The target is a lipocalin-like protein from Flavobacteriaceae.

Target sequence: MTRFIPWFLVLIFILPLKAQEKDCPCCSAVYQAFDFWIGSWEVTNKDGTLAGTNTITRVEDGCALREEWQSANGTFTGTSLNYYDKAKGQWKQLWVDNSGNHLDLSGNPVQNGMILSSAPFRRQDGKLYVNRISWTANPDGSVRQLWELLQNEEVTAVIFDGLYRQKKSGTDE

Starting minibinder sequence: SLTEEEEDELIDKVLEANGVKDEEELIARVADDDDDDDDKAAKVKSTLKKIAREYKNDPIALYFALQDFLESLN

Structure prediction before any mutation:
């Protein structure tokens, strides 16, 4: 009566695990590196005023994140698609808004966050600039988004500094 | 609503982010020894204030709207 149970239990646990691993193209850790940004957010400026709302959802079975931004007065909106480019080994974002602007960003996760940057671009002063956007996942579940303009690897301006907090349940209804 | 001082400070900050030192530099760019320079300067000031009032709490839209306006002056 001492060793009859182990035979069948071991076989059962092995089979299901192998099948699940084959059916998830975007389940490895690198595809989840931006998941801290998933949510329905109210976003405030540094002075505490409302900047807007942002909804980030997982799409394409976890292979991408879709952003939907709306400014506080509702007149400015934008969307982005965010995905890991395995061939280049980096995350990418394409932003497009209802004024016809676009940003094309690339980069990689950092500890507790993500940093994406544009290619260099030239302004009317003849100098080269880079857009850099940083997301920081805070321990309390909030996210800071900082958009900086760089010249010669030095910050020359802060375009946006926003704090994301999850919306209360039922406020969207 | 913004006070006039708060509007001017916001405009100068966003102009700097767009590669223009301040409102005075922008007015000098458009007021290029022409007979109608005072009229052009007044239109620039009016447009900057309209943009600042419309987007005072939306720094992303403000940055882009000002960028579009600056490009239209070329």
């Amino acid at each position: 009566m001492t060793r009859f149970i182990p035979w069948f239990l071991v076989l059962i646990f092995i089979l299901p695990l192998k099948a699940q691993e084959k059916d998830c193209p975007c389940c490895s850790a690198v595809y989840q590196a931006f998941d801290f940004w998933i949510g329905s957010w109210e976003v405030t400026n540094k002075d505490g005023t409302l900047a807007g709302t942002n909804t980030i959802t997982r799409v394409e079975d976890g292979c991408a994140l879709r952003e939907e931004w709306q400014s506080a007065n509702g007149t400015f909106t934008g969307t982005s698609l965010n995905y890991y480019d395995k061939a280049k080994g980096q995350w990418k974002q394409l932003w497009v808004d209802n004024s016809g602007n676009h940003l094309d960003l690339s980069g990689n996760p950092v500890q507790n966050g993500m940093i994406l940057s544009s290619a260099p671009f030239r302004r009317q002063d003849g100098k080269l600039y880079v857009n850099r956007i940083s997301w920081t996942a805070n321990p309390d579940g909030s996210v800071r988004q900082l958009w900086e303009l760089l010249q010669n690897e030095e910050v020359t301006a802060v375009i946006f500094d926003g704090l994301y907090r999850q919306k209360k349940s039922g406020t969207d209804e | 609503s913004l006070t006039e001082e708060e509007e001017d400070e916001l405009i100068d900050k966003v102009l700097e982010a767009n590669g223009v030192k301040d409102e005075e530099e922008l007015i000098a760019r458009v007021a290029d020894d022409d007979d109608d320079d005072d009229d052009k300067a007044a239109k620039v000031k009016s447009t900057l204030k309209k943009i600042a009032r419309e987007y005072k709490n939306d720094p992303i839209a403000l940055y882009f709207a000002l960028q579009d306006f600056l490009e239209s002056l070329n």

All structures and outcomes here are computed predictions, and none has been measured.

## Variant 1: A17Y+D58Y+F64N

In the starting binder, Ala17 makes a backbone hydrogen bond with target Arg123, and Asp58 hydrogen-bonds to target Ser71. Binder Phe64, in helix 4, packs against the target's Phe76, Asn101, Leu103 and Trp147. Under A17Y+D58Y+F64N, predicted affinity falls sharply, and no reliable bound structure emerges. A small polar asparagine probably cannot replace a ring on this largely hydrophobic surface, though either new tyrosine could also interfere.

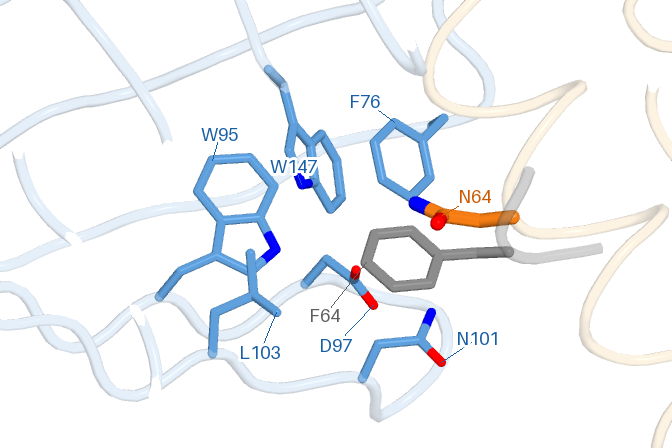
F64N is overlaid on the earlier pose near target Phe76, Leu103 and Trp147, with the old side chain gray, the new one orange and target residues blue. Throughout, dashed lines are the polar contacts of just the one model drawn; the description keeps to bonds found in a majority of the models.

## Variant 2: E9A+D34S+N57H

Binder Glu9 and Asp34 make no lasting target contact, while Asn57, in the loop before helix 4, has a backbone hydrogen bond with target Asn45. Carrying E9A+D34S+N57H, the binder roughly matches the incumbent in predicted binding, and the swaps are dropped. His57 keeps the bond and adds packing against target Thr49, while binder Asn18 loses its backbone bond with target Arg123. These small changes may cancel or simply matter little.

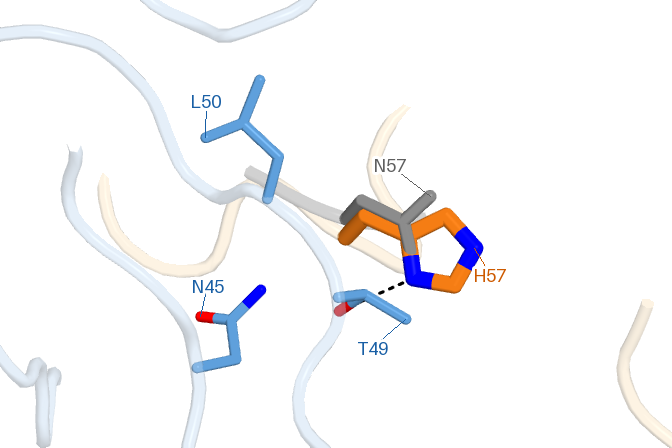
N57H is shown beside target Asn45, Thr49 and Leu50.

## Variant 3: D58S+I60E+A61L

Binder Asp58 bonds to target Ser71. In helix 4, Ile60 lies against the target's Trp69, Phe76, Trp147 and Phe160, and Ala61 against Phe76. The D58S+I60E+A61L substitution greatly reduces predicted affinity, leaving no credible pose. Burying a charged glutamate among aromatic rings is the likeliest cause, but the other swaps cannot be excluded.

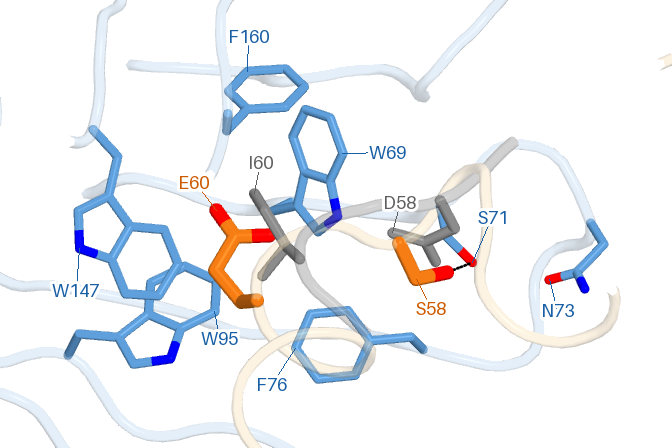
I60E and D58S are shown with target Trp69, Ser71, Phe76, Trp147 and Phe160.

## Variant 4: F64Y

Binder Phe64 rests on the target's Phe76, Asn101, Leu103 and Trp147. Given F64Y, the variant is expected to surpass the starting design, and it becomes the incumbent. Tyr64 retains all of these partners except Leu103, and binder Asn18 loses its backbone bond with target Arg123. Tyrosine preserves the ring that this surface appears to suit, but no new hydrogen bond is seen, and the contacts do not explain the gain.

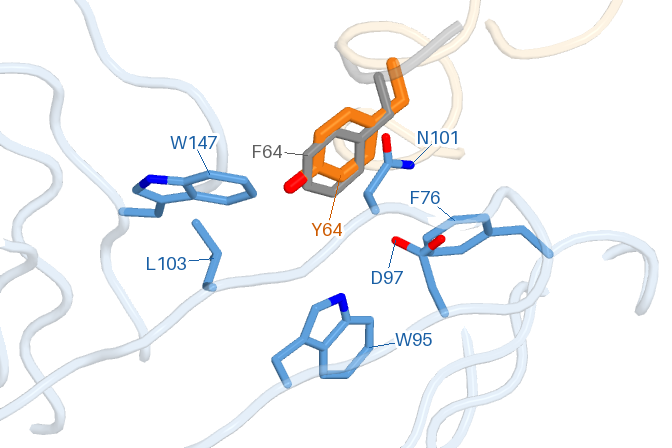
F64Y is shown among target Phe76, Asn101, Leu103 and Trp147.

## Variant 5: N74Q

Asn74, the binder's last residue, has no persistent target contact. Adding N74Q should make binding essentially no different, so the incumbent stands. The longer Gln74 reaches target Gln124, packing against it and forming a hydrogen bond. A bond between a chain end and a target loop probably gains little over bonds to water.

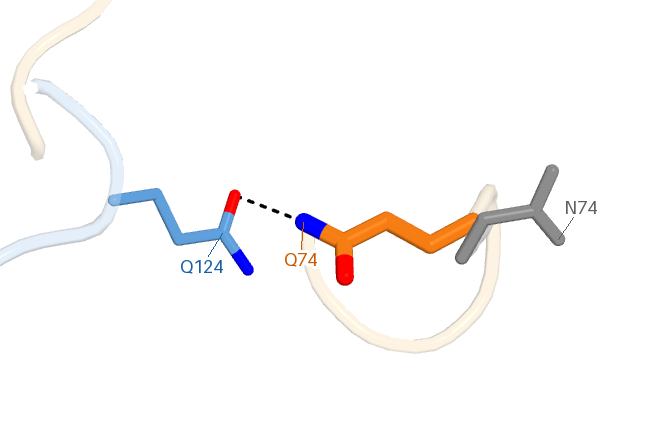
N74Q is shown with target Gln124.

## Variant 6: N57H

Binder Asn57 meets target Asn45 through a backbone hydrogen bond. Under N57H alone, predicted affinity hardly moves, and asparagine stays. His57 preserves that bond, and both packs against and hydrogen-bonds to target Thr49. As in variant 2, reaching this target loop appears to add little.

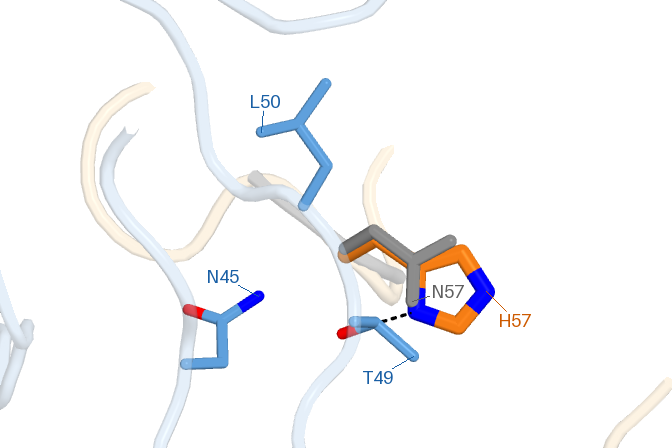
N57H is shown near target Asn45, Thr49 and Leu50.

## Variant 7: E16Y+A17K+I60L

In binder helix 1, Glu16 grazes target Arg123 and Thr156, and Ala17 has its backbone bond with Arg123. Binder Ile60 packs against target Phe76, Trp147 and Phe160. With E16Y+A17K+I60L, the binder is predicted to underperform the incumbent by a wide margin.

Tyr16 only brushes Thr156. Lys17 keeps the Arg123 bond, bonds to the backbone of target Val158 and Ile159, and packs on the latter. Leu60 retains the aromatic partners and adds target Trp69. These contacts do not account for the loss, although a partly buried lysine or leucine's different branching could carry a cost.

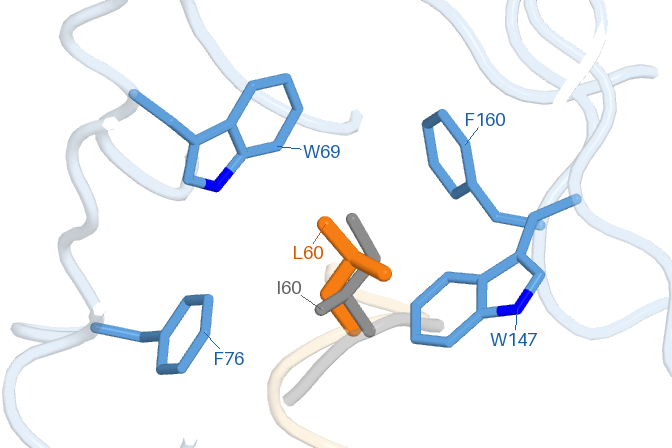
I60L is shown among target Trp69, Phe76, Trp147 and Phe160.

## Variant 8: K43R

Lys43, in binder helix 3, makes no sustained contact with the target. The K43R substitution is about neutral for predicted affinity and is not kept. Arg43 also stays clear of the target, so exchanging one positive side chain for another presumably leaves the interface undisturbed.

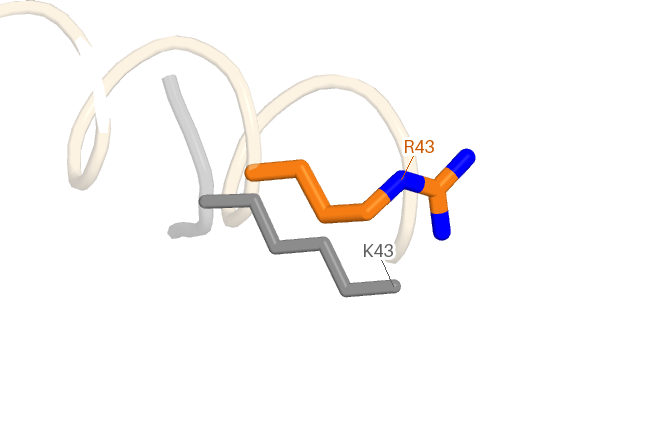
K43R is shown with no target residue close enough to draw.

## Variant 9: K13E+N18L+D68N

Binder Lys13 in helix 1 and Asp68 in helix 4 lack regular target contacts, and Asn18 only skims target Arg123. Given K13E+N18L+D68N, the variant is expected to bind better than the incumbent, and all three swaps are carried forward.

Glu13 remains off the interface, Leu18 still skims Arg123, and Asn68 lightly touches target Ser99 and Asn101. Elsewhere, binder Gln67 gains a hydrogen bond to Arg123 and binder Asn74 one to target Gln124, while Ala17 loses its Arg123 bond. The benefit may come from a slight resettling of the binder, but no single swap can be credited.

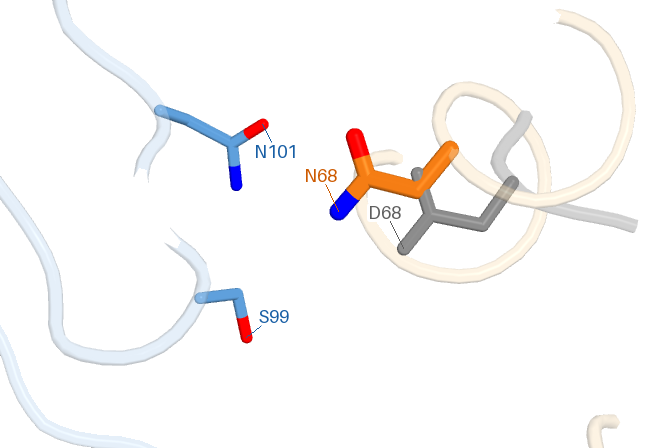
D68N is shown beside target Ser99 and Asn101.

## Variant 10: A17G+R29K+N57V

Binder Ala17 now sits loosely against the target's Arg123, Tyr129, Leu149, Ala157 and Ile159. Binder Arg29, in helix 2, grazes target Gln124, and Asn57 keeps its backbone bond with target Asn45. Adding A17G+R29K+N57V should make binding much weaker, and no dependable pose is found. Glycine may loosen helix 1, or branched valine may strain a loop that accepts asparagine and histidine; the effects cannot be separated.

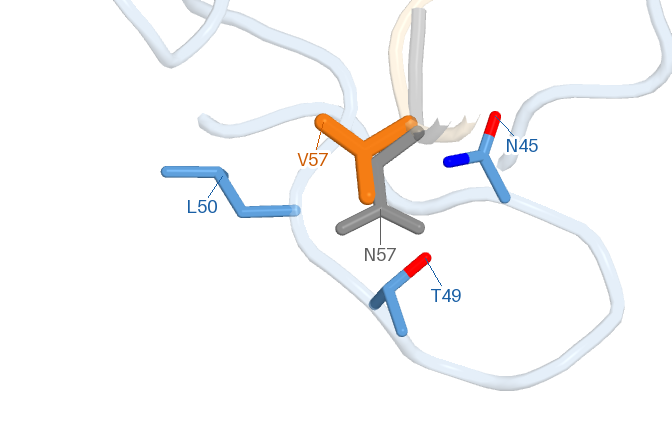
N57V is shown with target Asn45, Thr49 and Leu50.

## Variant 11: P59Q+A61V+N74K

Binder Pro59 opens helix 4 and packs against target Asn45 and Phe160. Binder Ala61 touches target Phe76, and Asn74 bonds to target Gln124. Under P59Q+A61V+N74K, predicted affinity drops steeply, and the binder cannot be placed with confidence. Losing proline's rigid ring and crowding Phe76 with valine are both plausible causes.

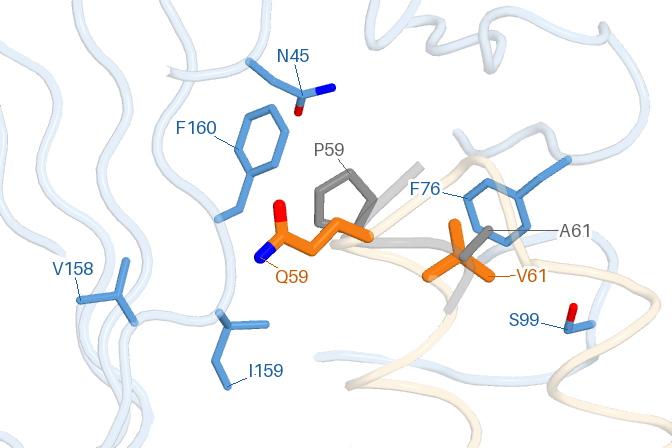
P59Q and A61V are shown near target Asn45, Phe76 and Phe160.

## Variant 12: N74Q

In the current incumbent, binder Asn74 already hydrogen-bonds to target Gln124. The binder carrying N74Q is predicted to bind about as well, and the swap is set aside. Gln74 keeps the bond and adds packing on the same residue. Either amide seems adequate here, consistent with variant 5.

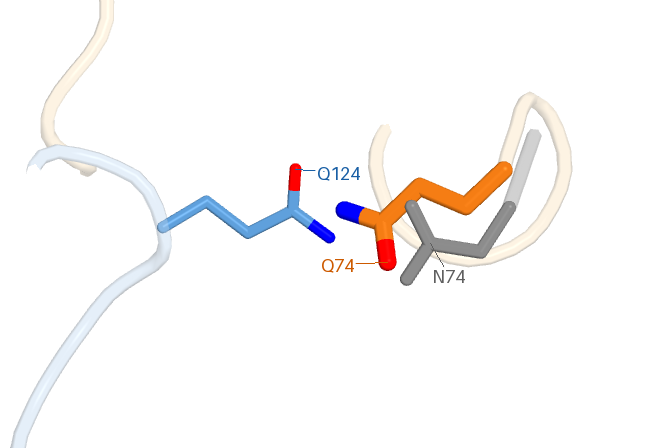
N74Q is shown next to target Gln124.

## Variant 13: P59N

Binder Pro59 lies against target Asn45 and Phe160. The P59N substitution reduces predicted affinity, so proline is retained. Asn59 makes only glancing contact with target Asn45 and Ile159, and the Phe160 packing disappears. Proline probably supplies both a nonpolar face for that ring and a firm start to helix 4, which may also bear on variant 11.

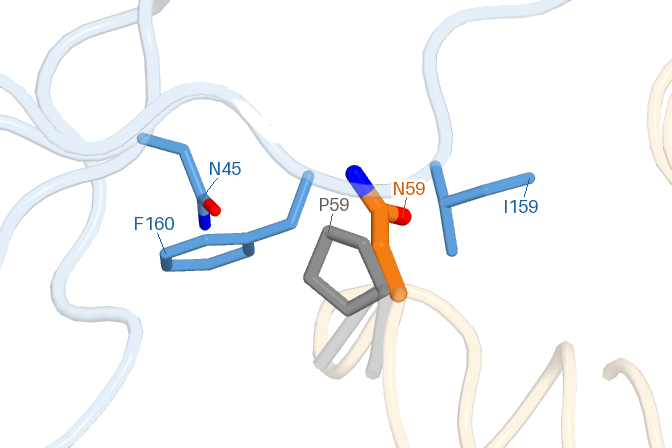
P59N is shown with target Asn45, Ile159 and Phe160.

## Variant 14: A17V+Y55R+A61F

Binder Ala17 lightly touches the target surface around Arg123 and Ile159, Tyr55 in helix 3 brushes target Asn73 and Thr75, and Ala61 packs on target Phe76. Given A17V+Y55R+A61F, the variant is expected to fall far short of the incumbent.

Val17 makes a backbone bond with Arg123 and packs on Ile159, Arg55 bonds to the backbone of target Val158, and Phe61 still meets Phe76. However, binder Tyr63 loses its hydrogen bond to Arg123, and binder Tyr64 its packing on Phe76. The bulkier residues may displace helix 4, trading central contacts for less useful ones.

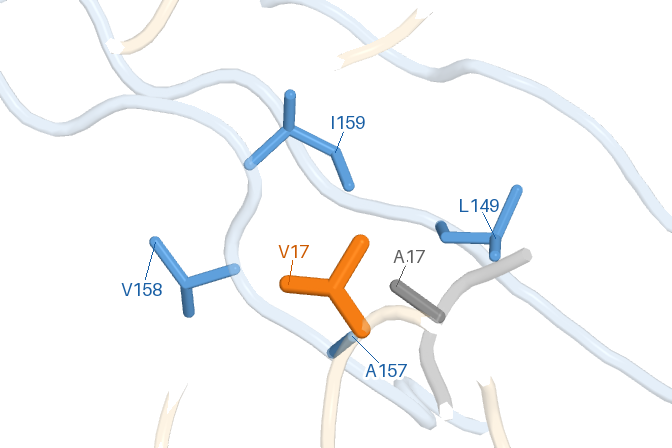
A17V is shown beside target Leu149, Ala157, Val158 and Ile159.

## Variant 15: E54M+A61L+Y63P

Binder Glu54, in helix 3, has a backbone hydrogen bond with target Asn73, and Ala61 touches target Phe76. Binder Tyr63 bonds to target Arg123 and packs against target Trp147 and Ile159. Adding E54M+A61L+Y63P should weaken binding greatly, and no convincing complex results. Proline is the leading suspect, since it removes the ring and hydroxyl and tends to break a helix from within. Leu61 may also crowd the interface.

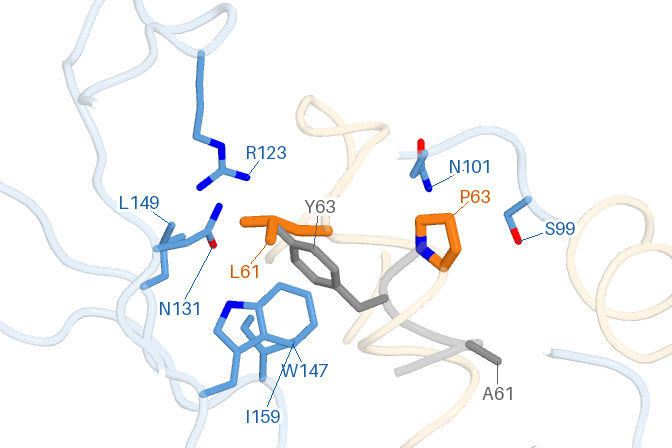
Y63P and A61L are shown with target Arg123, Trp147 and Ile159.

## Variant 16: N57F+I60T+Y64M

Binder Asn57 has its backbone bond with target Asn45, Ile60 fits among the target's Trp69, Phe76, Trp147 and Phe160, and Tyr64 contacts Phe76, Asn101 and Trp147. Under N57F+I60T+Y64M, modelled affinity declines severely, with no trustworthy pose. Smaller, polar threonine and ringless methionine probably fill the aromatic site poorly, although Phe57 may contribute.

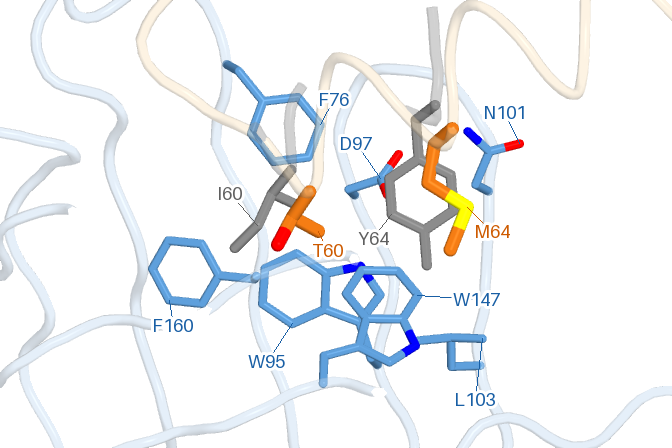
Y64M and I60T are shown among target Phe76, Trp95, Trp147 and Phe160.

## Variant 17: E16K+E54K+Y64F

Binder Glu16 has no stable target contact, Glu54 makes its backbone bond with target Asn73, and Tyr64 packs on target Phe76, Asn101 and Trp147. Carrying E16K+E54K+Y64F, the binder is predicted to outperform the incumbent and replaces it.

Lys16 stays off the interface, while Lys54 keeps the bond and adds packing on target Thr75. Phe64 holds the tyrosine's partners and also reaches target Trp95 and Leu103. The added packing or the reduced negative charge of this acidic binder may help. Because F64Y alone was favorable in variant 4, the gain cannot be assigned to restoring phenylalanine.

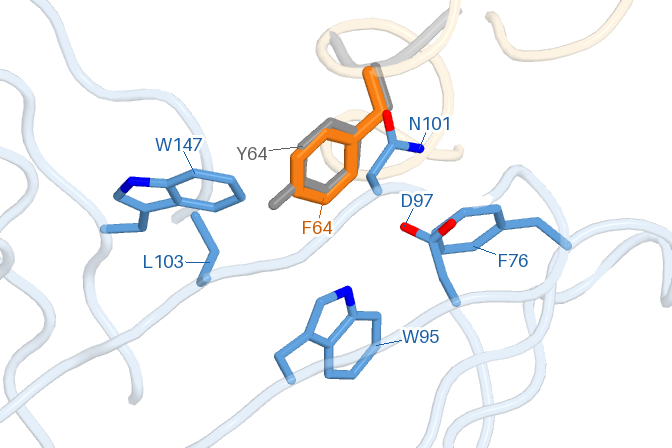
Y64F is shown among target Phe76, Trp95, Asn101, Leu103 and Trp147.

## The resulting design

Variant 17 is the best design overall, with a confidently modelled interface and far better predicted binding than the start. Position 64 has returned to phenylalanine, so the net change is K13E+E16K+N18L+E54K+D68N.

Final sequence: SLTEEEEDELIDEVLKALGVKDEEELIARVADDDDDDDDKAAKVKSTLKKIARKYKNDPIALYFALQNFLESLN

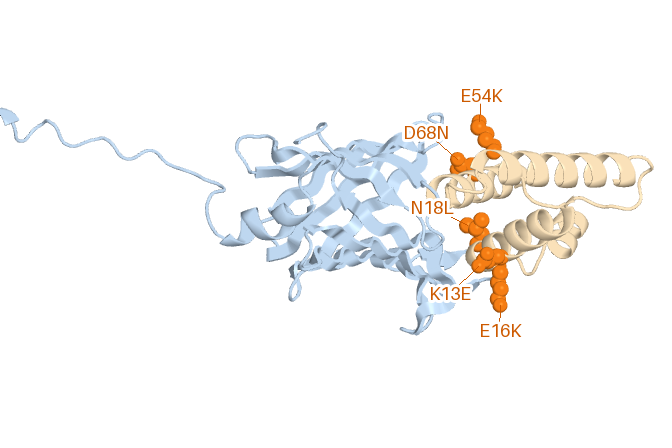
The whole final complex is shown with the target pale blue, the binder pale orange and side chains that differ from the start as orange spheres.

## What the target wants

The predictions favor a binder that lays helix 4 against the aromatic face of the target's strands. Binder position 59 suits proline, which packs on target Phe160 and does better than asparagine in a direct comparison. Position 60 suits isoleucine among target Trp69, Phe76, Trp147 and Phe160, with a small alanine at 61 beside Phe76. Binder Tyr63 offers a ring to target Trp147 and Ile159 and a hydrogen bond to Arg123. Position 64 suits an aromatic ring, either phenylalanine or tyrosine.

Polar contacts surround this core. Binder residues 54 and 57 make backbone bonds with target Asn73 and Asn45. Binder Asp58 bonds to target Ser71, Gln67 to Arg123, Asn68 to Asn101, and Arg29 and Asn74 to Gln124. Extra contacts from histidine at 57 or glutamine at 74 bring no predicted gain.

The predictions argue against polar or charged residues at binder position 60, larger ones at 61, proline at 63, loss of the ring at 64 and replacement of Ala17. Each of these cautions rests on combined swaps, so individual blame remains uncertain. The favored design keeps the hydrophobic center intact and varies the residues around it.